Substitutions in a nanobody against an LpdD-like chaperone-like domain

The surface covered by this nanobody (VHH) was mostly helical, with alanine, valine, leucine and isoleucine side chains lying among lysines, an arginine and acidic residues. It belongs to an LpdD-like chaperone-like domain-containing protein from Bacillota, and the sequence used may be just one domain of that protein.

Target sequence: MDERIKLTQGTGKTALNYEITPVGKDILILLTGGDAHIGCTAIGDDGRLSSYTPQSHKDDALAIPLAKKVSQNLHCVCTVVAGFHLDDITREEIAEVVANAEQGMTQVLEAIEKN

Starting nanobody: QVQLVESGGGLVQAGGSLRLSCAASGLEDGVLAMAWFRRAPGKEREFVAAIFSFGDITYYADSVKGRFTISRDHAKNTVSLQMNSLRPEDTAVYYCAAEKIIHDRPSGKYTTKTYWGQGTRVTVSA

This is the structural model for those sequences.
Amino acid sequence: MDERIKLTQGTGKTALNYEITPVGKDILILLTGGDAHIGCTAIGDDGRLSSYTPQSHKDDALAIPLAKKVSQNLHCVCTVVAGFHLDDITREEIAEVVANAEQGMTQVLEAIEKN
Amino acid sequence: QVQLVESGGGLVQAGGSLRLSCAASGLEDGVLAMAWFRRAPGKEREFVAAIFSFGDITYYADSVKGRFTISRDHAKNTVSLQMNSLRPEDTAVYYCAAEKIIHDRPSGKYTTKTYWGQGTRVTVSA
């Protein structure tokens, strides 16, 4: 994989945007949606994990599973920076974000393997 | 295969504190929420607290607000319940639950499935 990959999972205000950048054989991913920001940084190393979530943010639910899964499947270092925010998010919107994130992990892995 | 295992139950005097933990395995992703329920002797299971996987959204039963705090650790895949100012009426078997999104890819629709732990006993003596 020689070039940055961009993909979107889902539609509307719960959509998740992925920018996947190769760093040698390792992977850097920016995962955003809604009011984008830096909410969590997670580093996966063949399934081992280190992460930081700023005090006012809870984006570790998005960053951590992706970093683990990509690093395990590709046997590399994968860093994920995630930032997603919606004011007054509803239970239904949370479910959509979670579902989009689940499908997005599959789409990210497939996209990397095709390149 | 999803498995939820509670720990931290025990005997404590009124006014005391206890911290419950729930370890999840086989729960890779798609978790919408994790929760604690309890069943007192001779009663139906009742909701105690919930935390959604995304955001700081928590819910508490009125009877525990201000005394109990639910928290989670996504890296360790655990959820905890800090129980302070315990009362005899808090005596129950406490159950961990997880609600997982089941995606129907062709339709774009979602359903959910709830998984339950075996429970951990909390006894609060006068």

However reasonable they look, the structures and binding effects described here were all computed, and none was measured. Residues are numbered sequentially along each chain rather than by an antibody scheme. Every substitution was in the binder, and each variant was built on and compared with the running best, initially the starting nanobody.

F54L and D56G, made together in CDR2, ranked better than the start, and both were carried forward. The starting nanobody could not be placed reliably on the target, so there were no earlier contacts to compare. In the variant, binder L54 sat among the target's L62, F84, I94 and V97, a hydrophobic group well suited to leucine, while binder G56 only grazed target K58. The gain could have come from either substitution or from both.

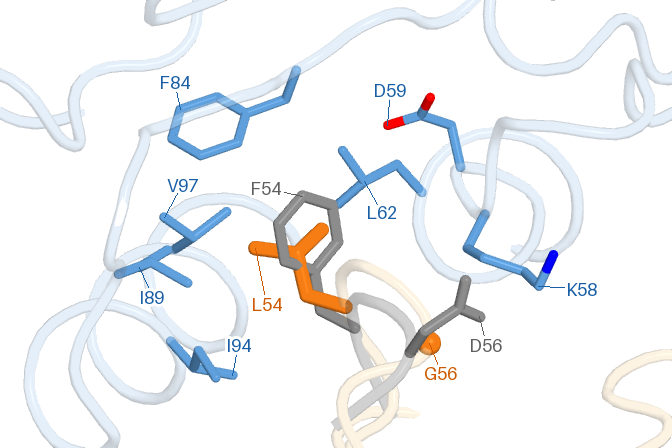
F54L and D56G near target K58, L62, F84, I94 and V97, with old side chains in gray, new ones in orange and target residues in blue. The close-ups each come from a single predicted structure, whose polar contacts are dashed; some don't hold up in repeat predictions, and the text doesn't count them.

T112D in CDR3 ranked worse than the running best. The threonine had made only marginal contact with target R91, and with aspartate the nanobody had no dependable placement. An acid near an arginine might look attractive, and the faint original contact did not explain why it fared poorly.

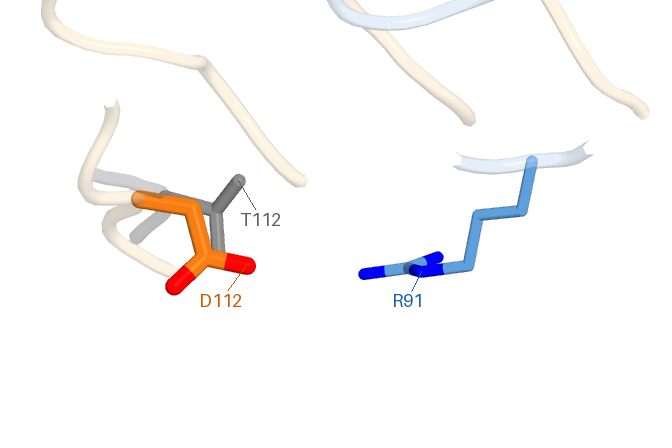
T112D beside target R91.

The CDR1 substitution L32Q was expected to reduce affinity. Leucine had rested against the target's I94 and A95, whereas the glutamine variant gave no trustworthy model of the complex. Glutamine is similar in size but ends in a polar amide, which probably made it a poorer cover for this nonpolar piece of helix.

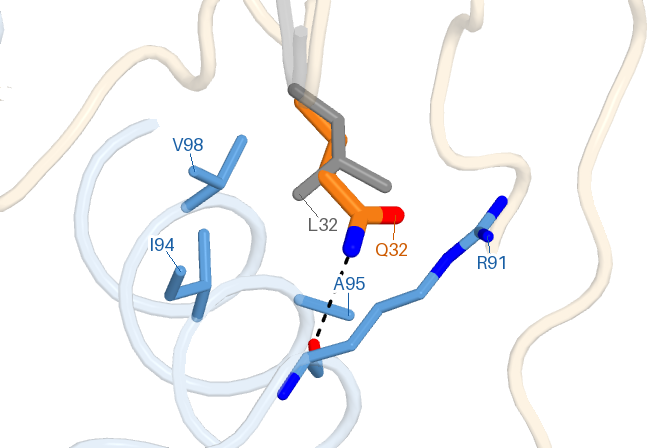
L32Q with target R91, I94, A95 and V98.

A variant combining D29R and L32Y was predicted to bind more weakly. Binder D29 had formed a salt bridge with target K69 while lying against target E102 and M105. Arginine kept those two neighbors and paired with E102, but brought its positive charge close to K69. Tyrosine at 32 retained the leucine's contacts with target I94 and A95 and added R91. Elsewhere, binder L54 left target F84, and binder H103 left target A99 and E102. Charge repulsion or the larger ring may have been responsible, but the two could not be separated.

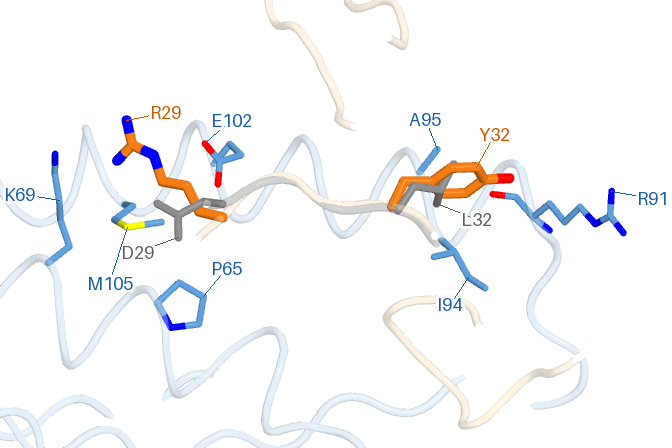
D29R and L32Y with target K69, R91, I94, A95, E102 and M105.

G55D with I101W ranked far worse. Binder G55 had only brushed target K58, and I101, in CDR3, had leaned on the target's A95 and V98. After the substitutions, the nanobody's position was uncertain. Tryptophan may have been too large for the space against the helix, or CDR2 may have needed the flexibility of its glycine.

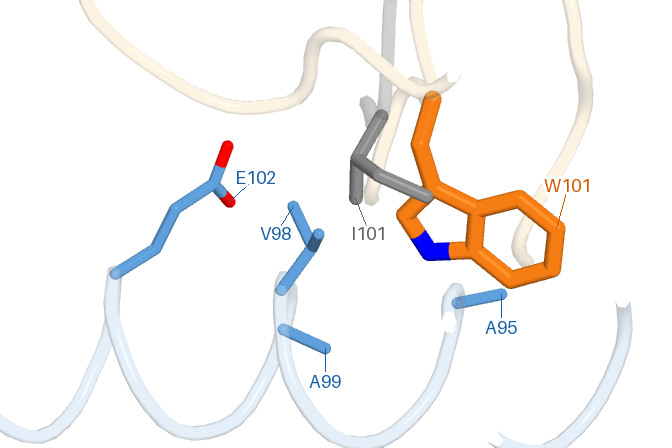
I101W with target A95, V98, A99 and E102.

The CDR3 pair E99I and Y110H was expected to hurt greatly. Binder E99 had made a salt bridge with target R91, and binder Y110 had covered the target's A95 and A99. The variant had no reliable binding geometry. Isoleucine cannot pair with an arginine, and histidine offers a smaller, more polar ring to a pair of alanines, so either substitution could account for the drop.

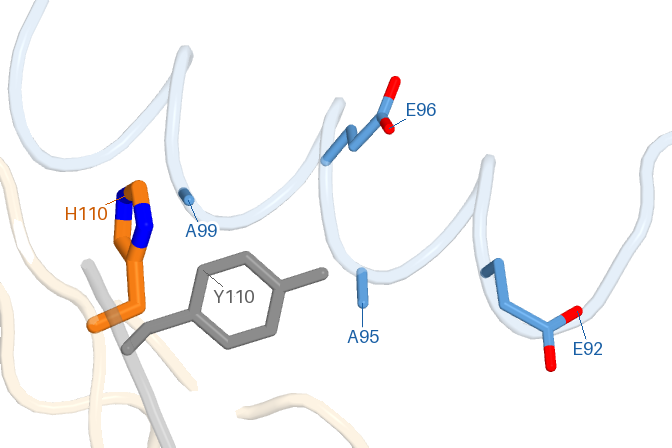
Y110H with target E92, A95, E96 and A99.

G55Y was predicted to weaken binding. Where glycine had scarcely reached target K58, tyrosine lay against target F84 and I89 and hydrogen bonded to the backbone of F84 and L86. Binder H103 also gained a hydrogen bond to the backbone of target A99. However, the backbone of binder G30 lost its hydrogen bond to target E102, and the framework residue H74 came away from target I64. The local gains may have been outweighed by a poorer fit elsewhere.

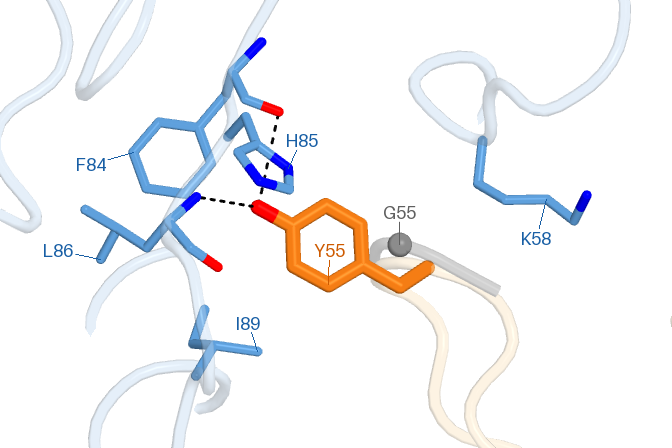
G55Y with target K58, F84, L86 and I89.

L54V ranked about the same as the running best, so leucine stayed. Valine still met the target's F84, I94 and V97 but no longer reached L62. This suggested that the hydrophobic site could accept a shorter aliphatic side chain and that the L62 contact was dispensable.

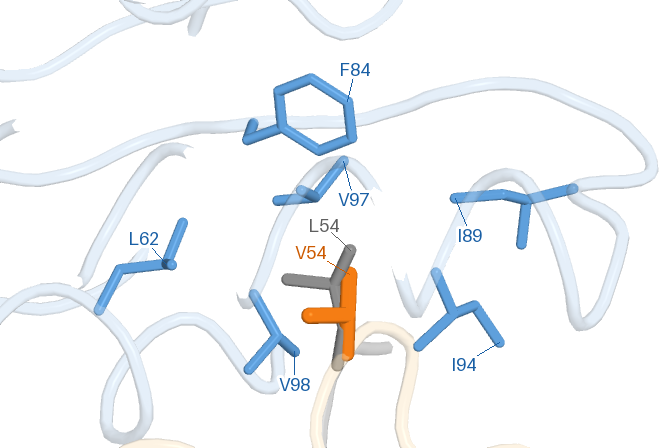
L54V among target L62, F84, I94 and V97.

G30F in CDR1 left predicted affinity essentially unchanged and was not kept. The glycine's backbone hydrogen bond to target E102 gave way to contacts between the phenylalanine and target P65, A101, E102 and M105. Binder D29 lost touch with M105, while binder H103 gained a hydrogen bond to the backbone of target A99. The gains and losses apparently balanced.

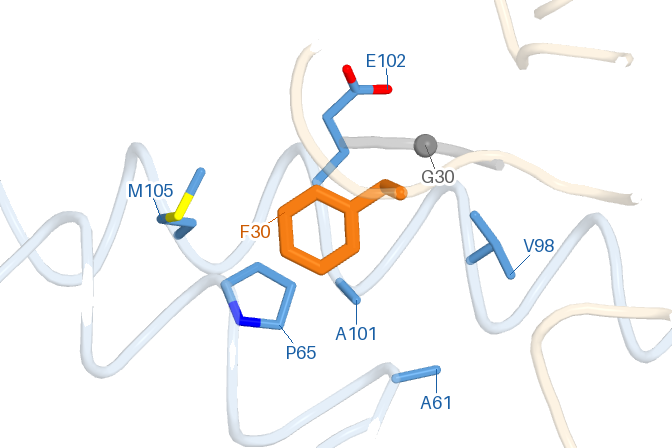
G30F with target P65, A101, E102 and M105.

With D29F, the nanobody was predicted to bind much more tightly, and this variant became the running best. The aspartate's salt bridge with target K69 disappeared, and the ring settled against target P65, K69, E102 and M105. Proline, methionine and the carbon stems of lysine and glutamate can together form a largely nonpolar surface, and covering it was probably worth more than the ion pair. Binder K100 also gained a salt bridge with target E102, and binder L32 reached target R91. The improvement came despite the loss of binder G30's hydrogen bond to E102 and of the contacts from binder L54 and H74 to target F84 and I64, respectively.

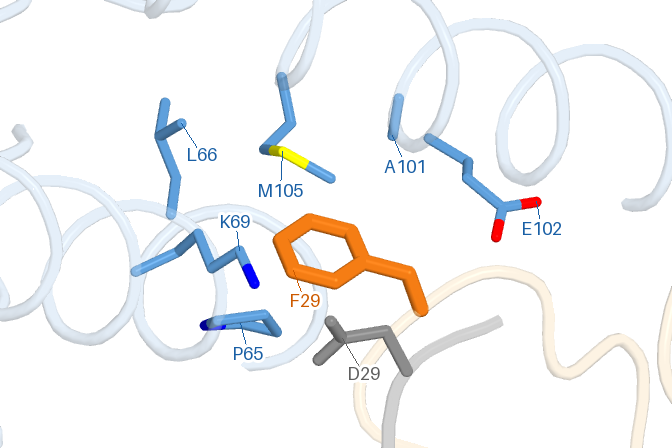
D29F with target P65, L66, K69, E102 and M105.

D104T in CDR3 ranked far worse than this new running best. Aspartate had made no consistent contact with the target, whereas threonine touched target A99 and hydrogen bonded to target Q103. Binder I101 gained contacts with target V98 and A99, and binder G30 recovered its hydrogen bond to target E102. On the other hand, E102 lost both its contact with binder F29 and its salt bridge with binder K100, and binder L32 left target R91. The aspartate may have mattered indirectly, by shaping the loop.

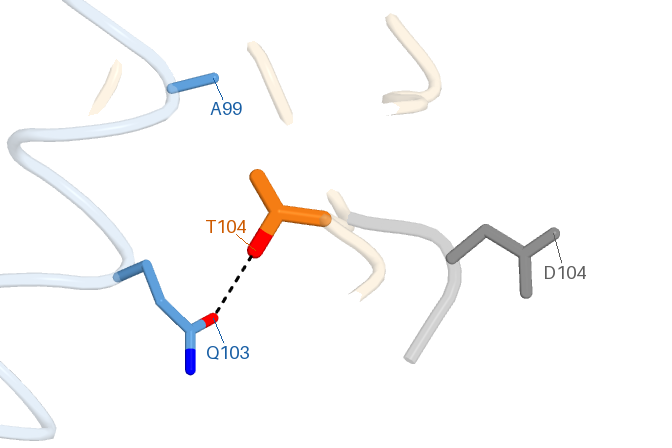
D104T near target A99 and Q103, with the old binder superimposed on the new pose.

F52L in CDR2 was expected to enhance affinity, and it joined F54L, D56G and D29F in the running best. Leucine lay against target R91 and I94, just as phenylalanine had, and the only other change was that binder L54 moved off target L62. A smaller side chain may have fitted more comfortably, but the contacts themselves did not explain the gain.

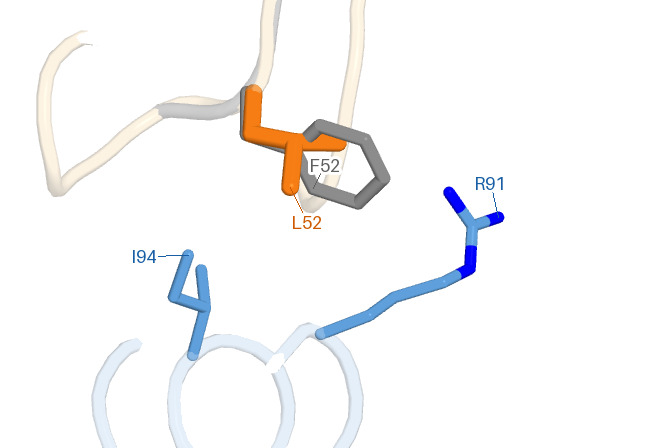
F52L beside target R91 and I94.

A large loss of affinity was predicted for G30E. Glycine had been just within reach of target V98 and E102, and glutamate put a negative charge beside that of E102. The salt bridge from binder K100 to E102 was lost, as was binder L52's contact with target R91. Repulsion plausibly contributed, and new contacts from binder L54 to target L62 and from binder I101 to target V98 did not compensate.

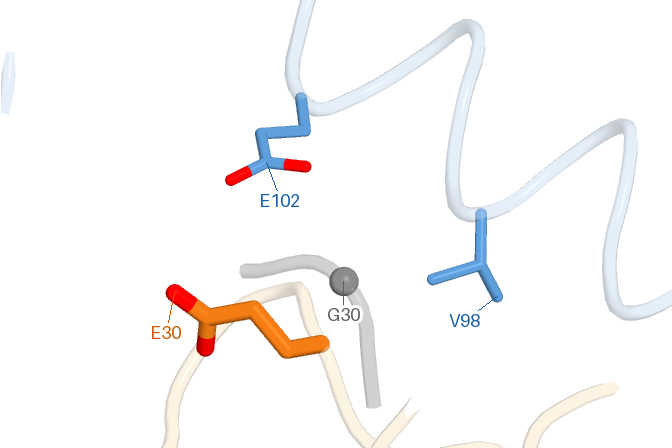
G30E near target V98 and E102.

F29D, which restored the starting residue, ranked far worse. Phenylalanine had by now spanned target P65, L66, K69, E102 and M105. Aspartate kept only E102 and M105, with its charge close to that of E102, and its earlier salt bridge with K69 did not return. Binder L32 lost target R91, although binder L54 and H103 gained contacts. The result mirrored D29F and supported the view that this patch preferred a large nonpolar side chain.

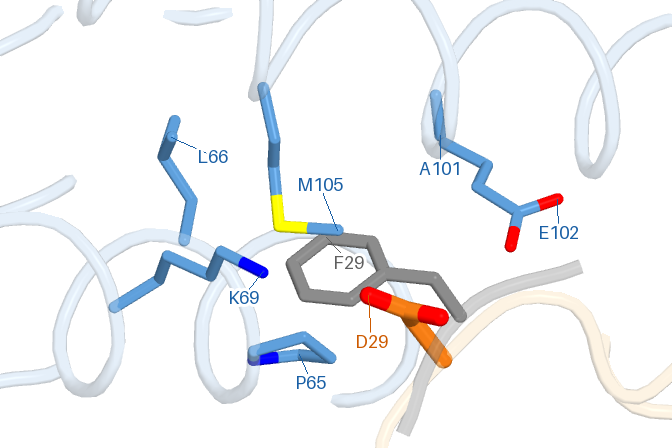
F29D with target P65, L66, K69, E102 and M105.

Together, F29L and G30D were expected to reduce affinity sharply. Leucine held on to target P65, E102 and M105 and added A101, but fell short of L66 and K69. Aspartate at 30, like glycine, only skimmed target V98 and E102. Binder K100 lost its salt bridge to E102, and binder L52 lost target R91. Reduced coverage and an extra acid near E102 were both possible causes, so this variant did not show how leucine alone would fare at 29.

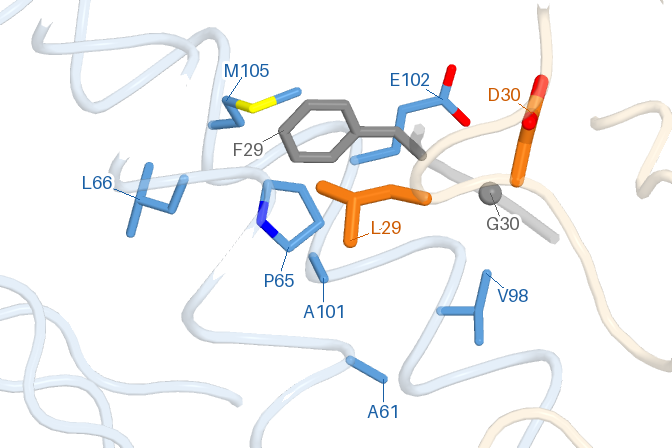
F29L and G30D with target P65, L66, V98, A101, E102 and M105.

G55L ranked worse than the running best. Glycine had been at the edge of target I89, and leucine made only glancing contacts with target K58, I89 and I94. Binder L54 regained target L62, and the framework residues H74 and A75 gained interactions with target I64 and K68. Meanwhile, binder L52 came off target R91 and I94, and binder L32 also left R91. As with tyrosine, a side chain at 55 seemed to shift the nanobody at the expense of other contacts.

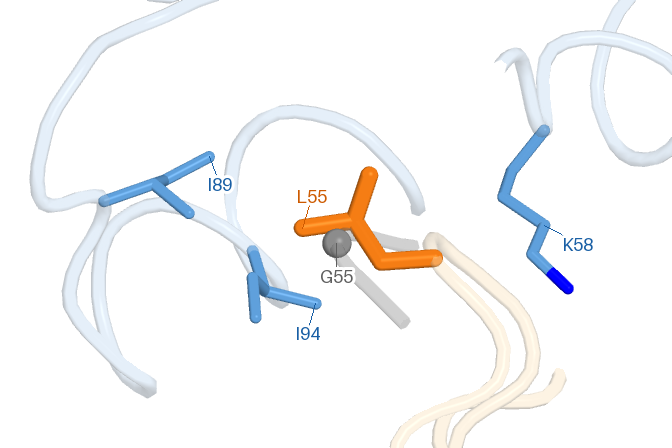
G55L near target K58, I89 and I94.

The G30R variant was predicted to bind far more weakly. Unlike glycine, arginine lay along target E102 and formed a salt bridge with it, but binder K100 lost its own bridge to that residue. Binder F29 also lost target K69 and binder L52 lost target R91, while binder L54 and Y110 picked up target L62 and A95. Since both glutamate and arginine fared badly at 30, limited room or a backbone shape that favored glycine seemed a better explanation than charge alone.

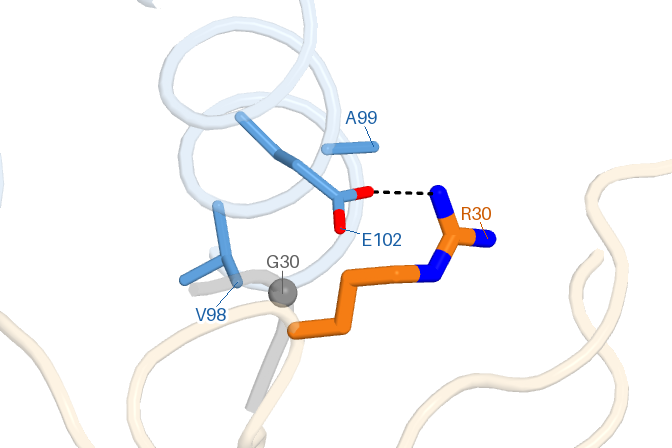
G30R near target V98, A99 and E102.

G30F, now made on the running best containing F29 and L52, was expected to hurt severely. In place of the glycine's light contacts, the ring met target E102 and M105, but it did not reach P65 and A101 as it had earlier. Binder I101 and H103 gained contacts with target V98 and Q103, so a simple loss of contacts did not explain the drop. The same substitution had been neutral alongside D29 and F52. A likely reason for the difference was that binder F29 now occupied the patch around target P65, leaving little room for a second ring.

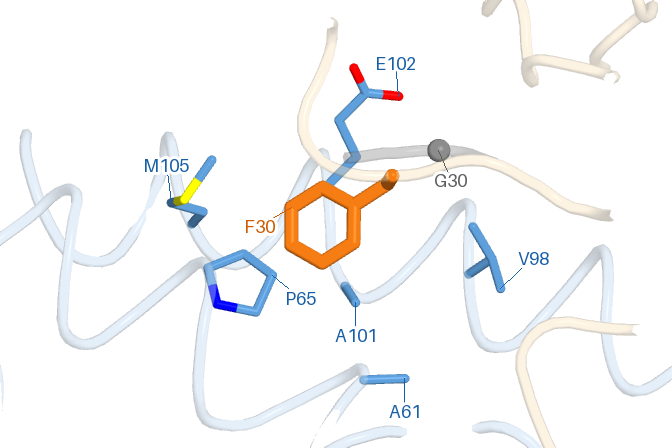
G30F with target P65, V98, A101, E102 and M105.

The best design overall was the one reached with F52L, carrying D29F, F52L, F54L and D56G. It ranked far better than the starting nanobody, and its interface was predicted with confidence.

Final sequence: QVQLVESGGGLVQAGGSLRLSCAASGLEFGVLAMAWFRRAPGKEREFVAAILSLGGITYYADSVKGRFTISRDHAKNTVSLQMNSLRPEDTAVYYCAAEKIIHDRPSGKYTTKTYWGQGTRVTVSA

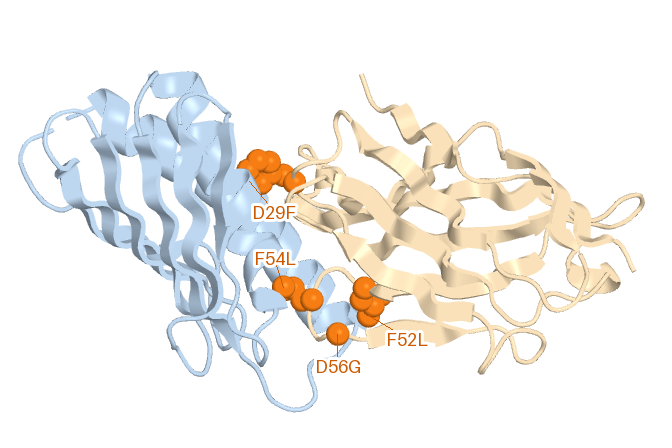
The whole final complex, with the target in pale blue, the binder in pale orange and the side chains that differ from the start as orange spheres.

Taken together, the predictions favored a binder that covered two largely nonpolar patches. The patch formed by target P65, L66, K69, E102 and M105 was best served by phenylalanine at binder position 29, which did far better than aspartate even when the acid could form a salt bridge. The patch around target R91, I94, A95 and V97 suited medium-sized aliphatic side chains: leucine at binder positions 32 and 52, and leucine or valine at 54. Around these, binder E99 and K100 paired with target R91 and E102, binder I101 and Y110 covered target A95 and A99, and framework H74 rested on target D60 and A61, although none of these supporting residues was changed on its own.

The predictions also favored keeping glycine at binder position 55, and at 30 once F29 was present, and leaving D104 and T112 alone despite their minimal contact with the target. They argued against a polar amide at 32, an acid at 29 or 30 close to target E102, and added bulk that made new local contacts while pulling the rest of the interface out of place.